# Nanobody mutations against a clostridial sigma factor region 4 protein

The target was an RNA polymerase sigma factor 70 region 4 type 2 domain-containing protein from Clostridia.

Target sequence, possibly a single domain: MKSGLNIDNEIIFFAYKFAYRLCGNRKAAEKLVEFSIEGHYKHCQDNSLLLLKGIWQEFVKYYGFIEFQEGAEVQKILLSLPVQLRCGVILKDIFKYDYEQIAQVLSITPQEVQKIVAQGRRRVVASRKMLTEETIKG

Starting nanobody, numbered sequentially along the chain: QVQLQESGGGLVQAGGSLRLSCAASAATLSTYSVGWYRQAPGKERAAAAAASPDGSTRAADSVKGRFTISRDNAKNTVYLQMNSLKPEDTAVYYCAAWDIYSPYRAYWGQGTQVTVSS

Folding the sequences together gives this model.
Amino acid sequence: MKSGLNIDNEIIFFAYKFAYRLCGNRKAAEKLVEFSIEGHYKHCQDNSLLLLKGIWQEFVKYYGFIEFQEGAEVQKILLSLPVQLRCGVILKDIFKYDYEQIAQVLSITPQEVQKIVAQGRRRVVASRKMLTEETIKG
Amino acid sequence: QVQLQESGGGLVQAGGSLRLSCAASAATLSTYSVGWYRQAPGKERAAAAAASPDGSTRAADSVKGRFTISRDNAKNTVYLQMNSLKPEDTAVYYCAAWDIYSPYRAYWGQGTQVTVSS
């Protein structure tokens, strides 16, 4: 039996970082990772993109069930995005994947990823401007 | 462009049961996840239960064992069976649906009032 203990811990932490950015809630993110690994563990051992794809697929099944909680400014802005735009911005701007890699995770074309990321970025910029103006005024 | 309409709400005594229905139109729910949410007076809207297209379900801890979500794809309808009702279950109950293959914000119904008397 091959030991995957160290790899499993790093994979779990990696999966959690992505899940947390989607959910904004520690308990929801932990459950999302738990369910995703149970369904995809064997297929994800050597491919981080398949793990992220599994997390995304599980998230979209139940995201309406998740009680999002307030977090730091960046997390509040992410939670304000429609979930596909949110995922695109997370993968592109936080995880630094290219459009082809993101397309694999989202199961869409790279051209559609480019549109999603552009739309998400525009909403992030608008949200940051509104938060800055509110802070200055009050 | 899914349209959702809840029904089955009403007045019920503590310990009683109700079955809520959510009929979908304008689109079939075969690829959608569905959920029931509730908003009690003065509180934020909270999730009660959800079902995925593959038949798996989840429920909030506060309703586990008492509420059961189910769907009938032939009737394009989602149900919430609520048993052992308590006064704290009093709320407006909303049905929601979201497409797992083209995820956007969920589509919502108008809500149905459930009132549980002591």
């Amino acid at each position: 039996m091959k030991s995957g203990l160290n790899i499993d811990n790093e994979i779990i932490f990696f999966a959690y970082k992505f899940a947390y950015r989607l959910c904004g809630n520690r308990k929801a993110a932990e459950k999302l990772v738990e369910f995703s690994i149970e369904g995809h563990y064997k297929h994800c051992q050597d491919n981080s993109l398949l793990l992220l794809k599994g997390i995304w697929q599980e998230f979209v099944k139940y995201y309406g069930f998740i009680e999002f909680q307030e977090g730091a400014e960046v997390q509040k802005i992410l939670l304000s995005l429609p979930v596909q735009l949110r995922c695109g911005v997370i993968l592109k701007d936080i995880f630094k994947y290219d459009y082809e890699q993101i397309a694999q995770v989202l199961s869409i074309t790279p051209q559609e990823v480019q549109k999603i990321v552009a739309q998400g970025r525009r909403r992030v910029v608008a949200s940051r401007k509104m938060l800055t103006e509110e802070t200055i005024k009050g | 462009q899914v349209q959702l309409q809840e029904s089955g709400g009403g007045l019920v005594q503590a310990g009683g049961s109700l079955r809520l229905s959510c009929a979908a139109s304008a689109a079939t729910l075969s690829t959608y996840s569905v959920g029931w949410y509730r908003q009690a007076p003065g509180k934020e809207r909270a999730a009660a239960a959800a079902a995925s297209p593959d038949g798996s379900t989840r429920a909030a801890d506060s309703v586990k064992g008492r509420f059961t979500i189910s769907r009938d794809n032939a009737k394009n309808t989602v149900y919430l069976q609520m048993n052992s009702l308590k006064p704290e279950d009093t709320a407006v109950y909303y049905c929601a649906a979201w497409d797992i293959y083209s995820p956007y914000r969920a589509y919502w119904g108008q809500g149905t009032q459930v009132t549980v008397s002591s």

All structures and binding effects described here were computed, not measured.

## S to L at position 56

Changing S to L at binder position 56, in CDR2, was computed to be unfavorable. The serine had hydrogen-bonded to target Y62, and the mutant had no reliable binding pose. Leucine adds bulk and lacks a hydroxyl, so the site may prefer a small polar residue.

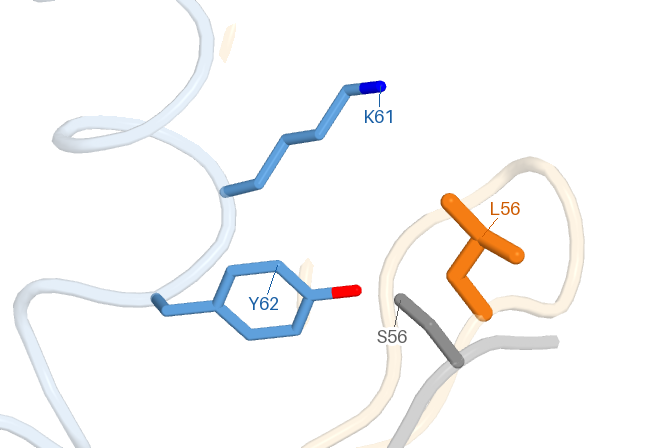
S to L at position 56 near target K61 and Y62, with the old side chain gray, the new one orange and target residues blue. The close-ups each come from a single predicted structure, whose polar contacts are dashed; only those that persist from model to model count as bonds in the text.

## A to W at position 50

A to W at position 50 of CDR2 was computed to be roughly neutral, and the starting design remained the running best. Alanine had packed against target F65, whereas tryptophan lay against target Y62. The larger residue apparently just traded one aromatic partner for another.

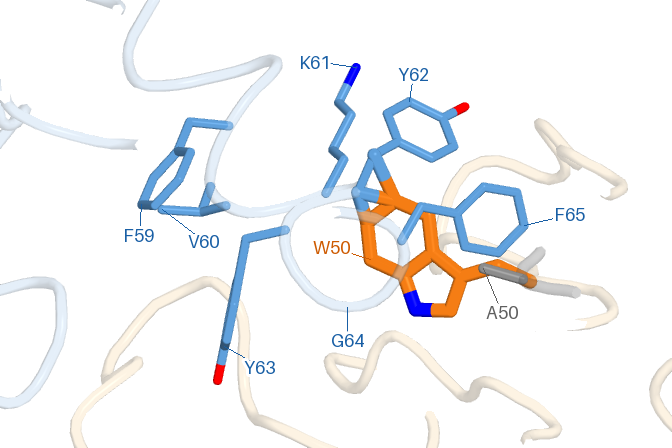
A to W at position 50, with target residues F59 through F65.

## D to Y at position 54

The computed effect of D to Y at CDR2 position 54 was unfavorable. Aspartate had formed a salt bridge with target K61, which uncharged tyrosine cannot do. The mutant could not be placed with confidence, suggesting that the charge pair helped anchor the loop.

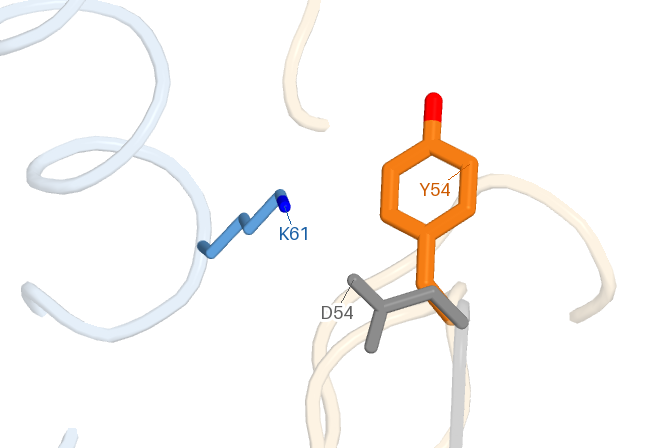
D to Y at position 54, overlaid on the earlier pose beside target K61.

## S to D at position 33

In CDR1, S to D at position 33 was computed to be unfavorable. Serine had hydrogen-bonded to the backbone of target K61, and the mutant's pose was uncertain. Although aspartate can pair with lysine, it may have been poorly suited to replacing a hydroxyl beside the target's main chain.

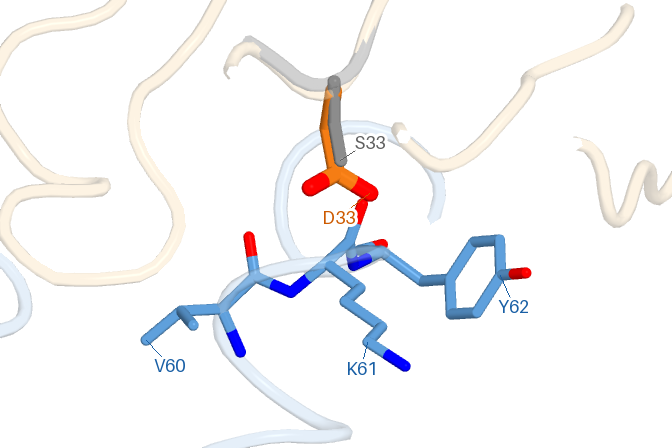
S to D at position 33, overlaid on the earlier pose near target V60, K61 and Y62.

## S to Y at position 56 and W to F at position 98

Together, S to Y at CDR2 position 56 and W to F at CDR3 position 98 were computed to be unfavorable. No dependable pose emerged. Binder S56 had bonded to target Y62, while binder W98 had covered target K61 through G64 and hydrogen-bonded to the target backbone at V60 and K61. Phenylalanine is smaller and lacks tryptophan's ring NH, but either mutation could have been responsible.

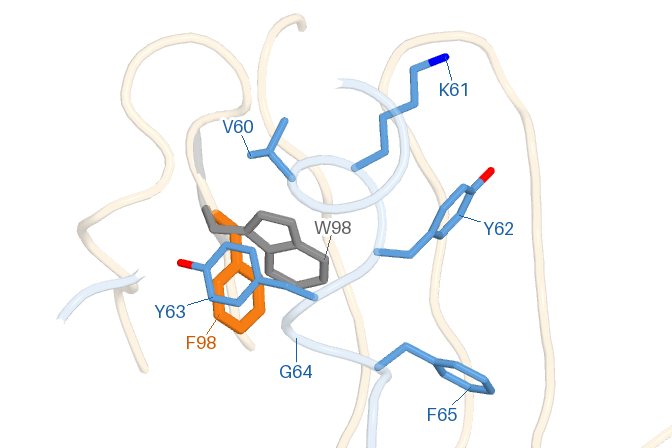
W to F at position 98, overlaid on the earlier pose against target V60 through F65.

## A to S at position 59 and W to F at position 98

Pairing A to S at CDR2 position 59 with W to F at position 98 was also computed to be unfavorable. Again the pose was unresolved. Binder A59 had only grazed target F65, so losing the well-connected tryptophan was the likelier cause, although that mutation was never tested alone.

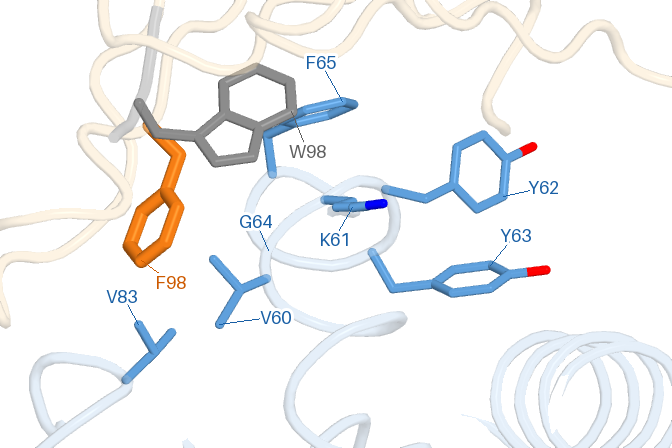
W to F at position 98, with target V60 through F65 and V83.

## Y to G at position 104

Y to G at CDR3 position 104 was computed to be strongly favorable, and this mutant became the running best. Tyrosine had made only marginal contact with target Q84. Glycine used its backbone to hydrogen-bond with target Y63 and the main chain of target V83.

Nearby, binder W98 gained packing on target F65, binder D99 a backbone bond to target Y63, and binder P103 packing on that same tyrosine. Removing the side chain probably gave the loop the room or flexibility to settle against the target.

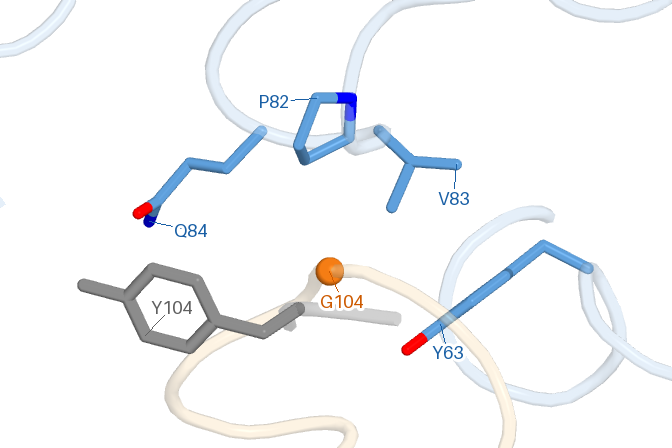
Y to G at position 104, with target Y63, P82, V83 and Q84.

## R to W at position 58 and I to M at position 100

The mutant combining R to W at CDR2 position 58 and I to M at CDR3 position 100 was computed to be strongly unfavorable. Arginine had packed on target F35 and Y62 and formed a salt bridge with target E58. Tryptophan instead packed on target Y62 and F65. Methionine exchanged isoleucine's contact with target V60 for packing and a main-chain bond at target Q84.

The pose shifted, costing binder S56 and T57 their backbone bonds to target Y62, and binder P103 its contact with target W56. The loss could not be assigned to one mutation.

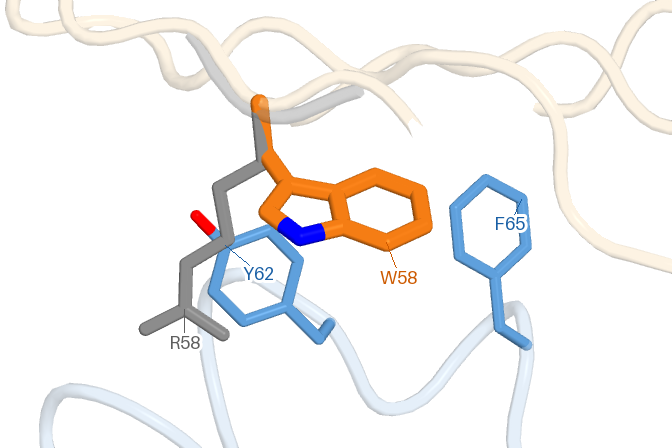
R to W at position 58 near target Y62 and F65, with the old binder overlaid on the new pose.

## R to W at position 58 and R to I at position 105

R to W at position 58, together with R to I at CDR3 position 105, was computed to be favorable. Both were carried into the running best. Tryptophan again gave up the salt bridge and lay against target Y62 and F65. At binder position 105, a hydrogen bond to the backbone of target S80 gave way to packing on target G64.

The pose moved here too. Binder S56 and T57 lost their bonds to target Y62, but S56 picked up target K61, and binder I100 gained packing and a main-chain bond at target Q84. Nonpolar packing may have outweighed the lost polar contacts, though neither mutation could be credited alone.

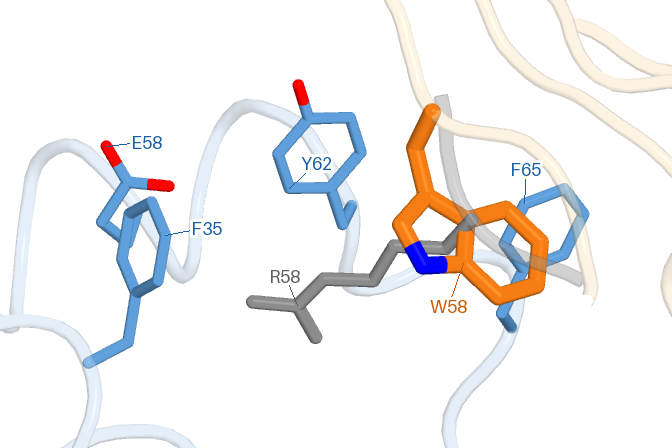
R to W at position 58, with target F35, E58, Y62 and F65.

## S to A at position 52

Computed to be favorable, S to A at CDR2 position 52 joined the running best. Both residues packed on target K61, and the mutant regained the backbone bond from binder T57 to target Y62. Serine's hydroxyl had no bond to the target in this pose, so a plain methyl may have fitted the lysine's hydrocarbon stem better.

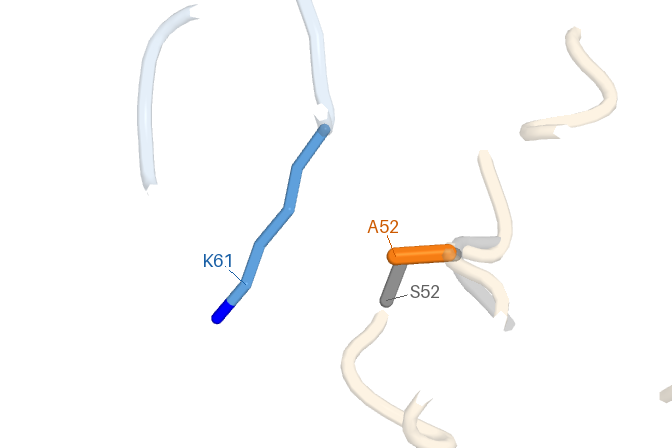
S to A at position 52 beside target K61.

## S to L at position 56 and S to A at position 102

S to L at position 56 plus S to A at CDR3 position 102 had a large unfavorable computed effect. Binder S56 had bonded to and packed on target K61, whereas leucine only brushed target Y62. Binder S102 had made backbone bonds to target Y63 and V83, but alanine kept no stable contact.

Binder T57 also lost its bond to target Y62, although binder S33 gained packing on target K61. Alanine has the same backbone groups as serine, so the loop had probably moved, through either mutation or both.

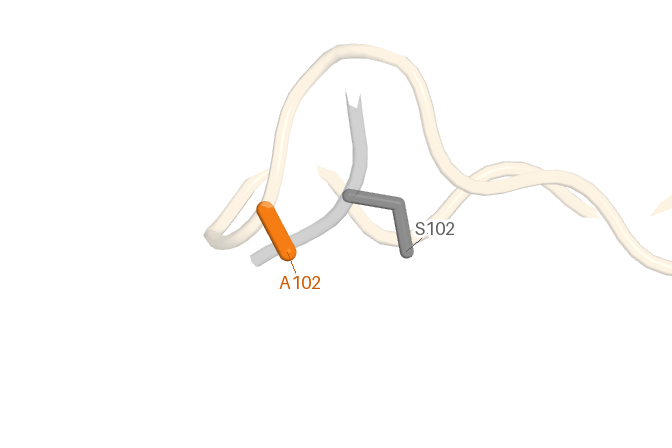
S to A at position 102, with the old binder overlaid on the new pose and no target residue close enough to draw.

## I to P at position 100

I to P at position 100 was computed to be very unfavorable. Isoleucine had packed on target W56, V60 and Q84 and bonded to the Q84 main chain. Proline kept only the V60 contact. Binder S102, P103 and I105 lost contacts with target V83, R86 and G64, respectively, and new CDR2 contacts did not compensate. Proline's rigid ring and missing backbone NH probably disturbed CDR3.

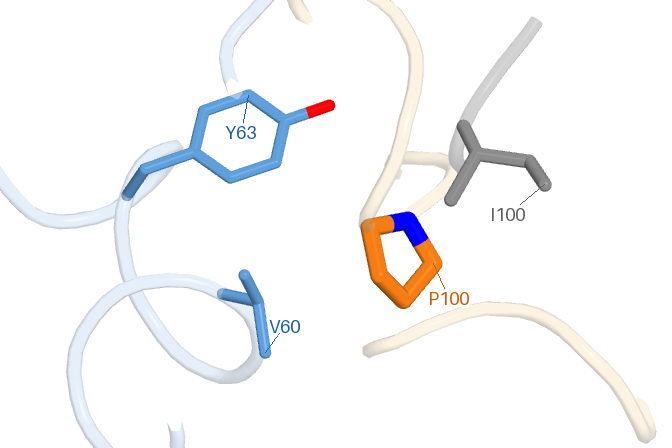
I to P at position 100 near target V60 and Y63, with the old binder overlaid on the new pose.

## S to Q at position 56 and D to M at position 99

For S to Q at position 56 with D to M at CDR3 position 99, the computed result was strongly unfavorable. The serine had engaged target K61, and the aspartate's backbone had bonded to target Y63. The mutant had no trustworthy pose. Glutamine may have been too long despite being polar, but the methionine's share was unknown.

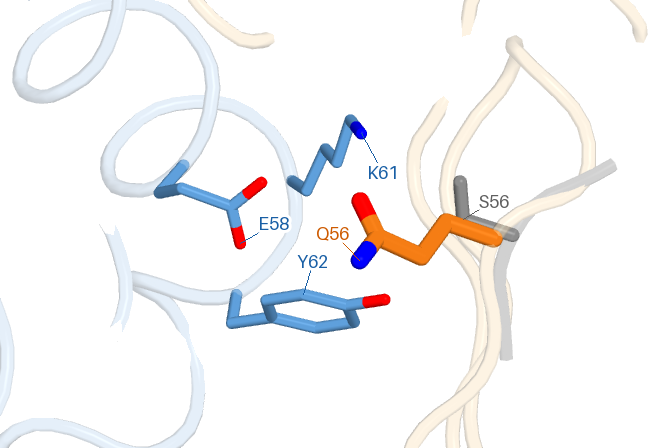
S to Q at position 56, overlaid on the earlier pose near target E58, K61 and Y62.

## I to F at position 100

Replacing I with F at position 100 was computed to be highly unfavorable. Phenylalanine kept the packing on target W56, V60 and Q84 as well as the main-chain bond, so the contacts did not explain the drop. The site may need isoleucine's branched shape as much as its hydrophobicity.

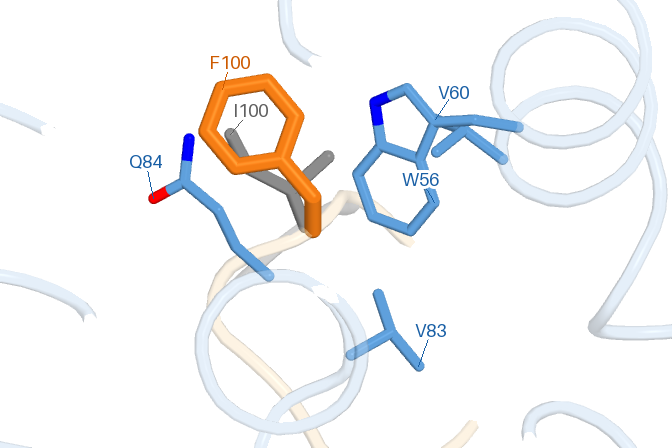
I to F at position 100 among target W56, V60, V83 and Q84.

## W to V at position 58

W to V at position 58 was computed to be unfavorable by a wide margin. Valine still packed on target Y62 and F65 and added target F35, while binder I100 reached target V83. However, binder framework residue Y37 lost target F65, binder A50 lost target Y62, and binder S56 switched its bond from target K61 to Y62. The broad tryptophan ring may have held this region in place.

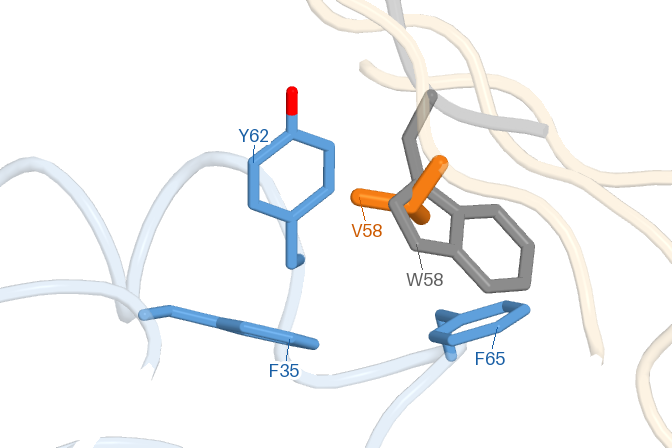
W to V at position 58, with target F35, Y62 and F65.

## Y to M at position 101

At CDR3 position 101, Y to M was computed to be unfavorable. Both side chains made only glancing contact with target P82 and Q84, which left the result unexplained.

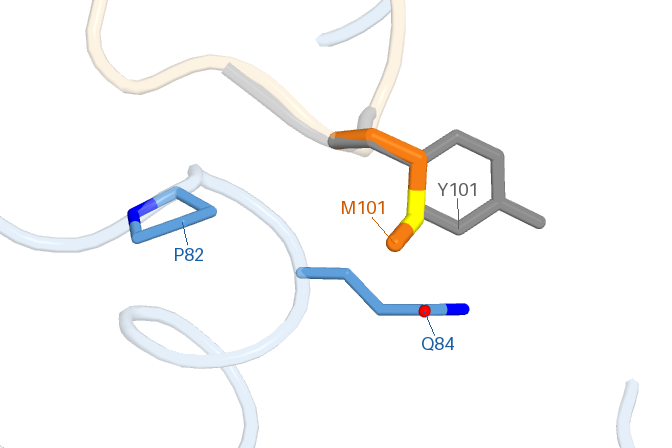
Y to M at position 101 near target P82 and Q84.

## I to K at position 105

The computed effect of I to K at position 105 was sharply unfavorable. Isoleucine had rested on target G64, but lysine found no lasting partner. Binder S56 lost its bond to target K61 and binder I100 lost its hold on target Q84, although binder Y37 gained a bond to the backbone of target F65. A long, charged side chain probably suited the exposed glycine less well than a compact nonpolar one.

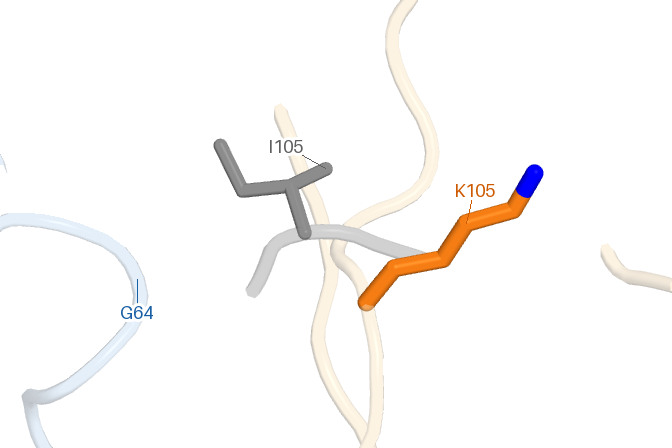
I to K at position 105 beside target G64.

## G to L at position 104

G to L at position 104 was computed to be strongly unfavorable. Glycine's backbone bond to target Y63 disappeared, and leucine merely skimmed target Y63 and Q84. Binder T57 and P103 lost backbone bonds to target Y62 and R86, respectively, and binder S56 swapped target K61 for Y62. As with the original tyrosine, a bulky side chain seemed to keep the loop from seating.

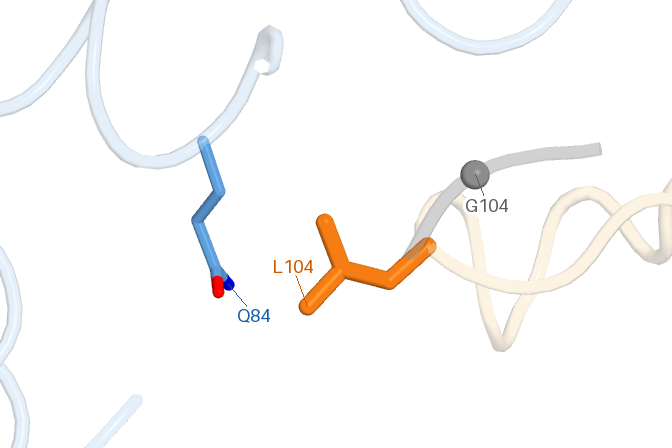
G to L at position 104 near target Q84, with the old binder overlaid on the new pose.

## The final design

The best design carried S to A at position 52, R to W at position 58, Y to G at position 104 and R to I at position 105. Together these were computed to be strongly favorable relative to the start, and the interface was predicted with confidence.

Final sequence: QVQLQESGGGLVQAGGSLRLSCAASAATLSTYSVGWYRQAPGKERAAAAAAAPDGSTWAADSVKGRFTISRDNAKNTVYLQMNSLKPEDTAVYYCAAWDIYSPGIAYWGQGTQVTVSS

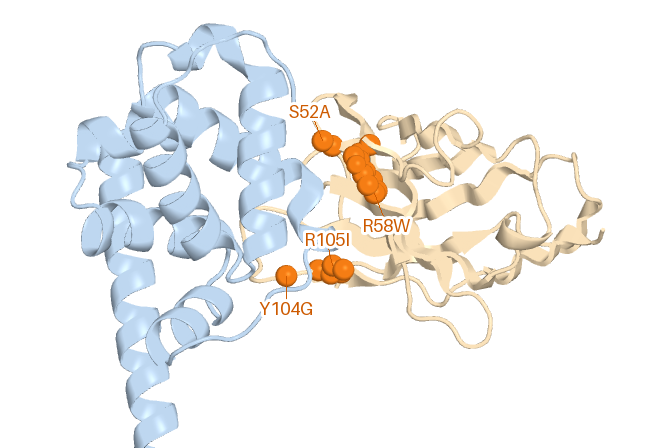
The final complex, with the target pale blue, the binder pale orange and the side chains that differ from the start as orange spheres.

## What the predictions favored

The modelled interface centered on target V60 through F65. Around target K61, the predictions favored an acid at binder position 54, small hydroxyl side chains at 33 and 56, and alanine at 52. Target Y62 and F65 suited a large aromatic at binder position 58. Binder W98 spanned the whole stretch, and both mutants that replaced it were computed to be unfavorable.

Binder CDR3 residues D99, I100 and S102 through G104 made backbone bonds to target Y63, V83, Q84 and R86. Here the predictions favored glycine at position 104, isoleucine at 100 against target W56, V60 and Q84, and isoleucine at 105 over target G64. They also preferred tyrosine to methionine at 101.

The predictions argued against larger residues at binder positions 56 and 104, aspartate at 33, losing the acid at 54, valine at 58, proline or phenylalanine at 100, and lysine at 105.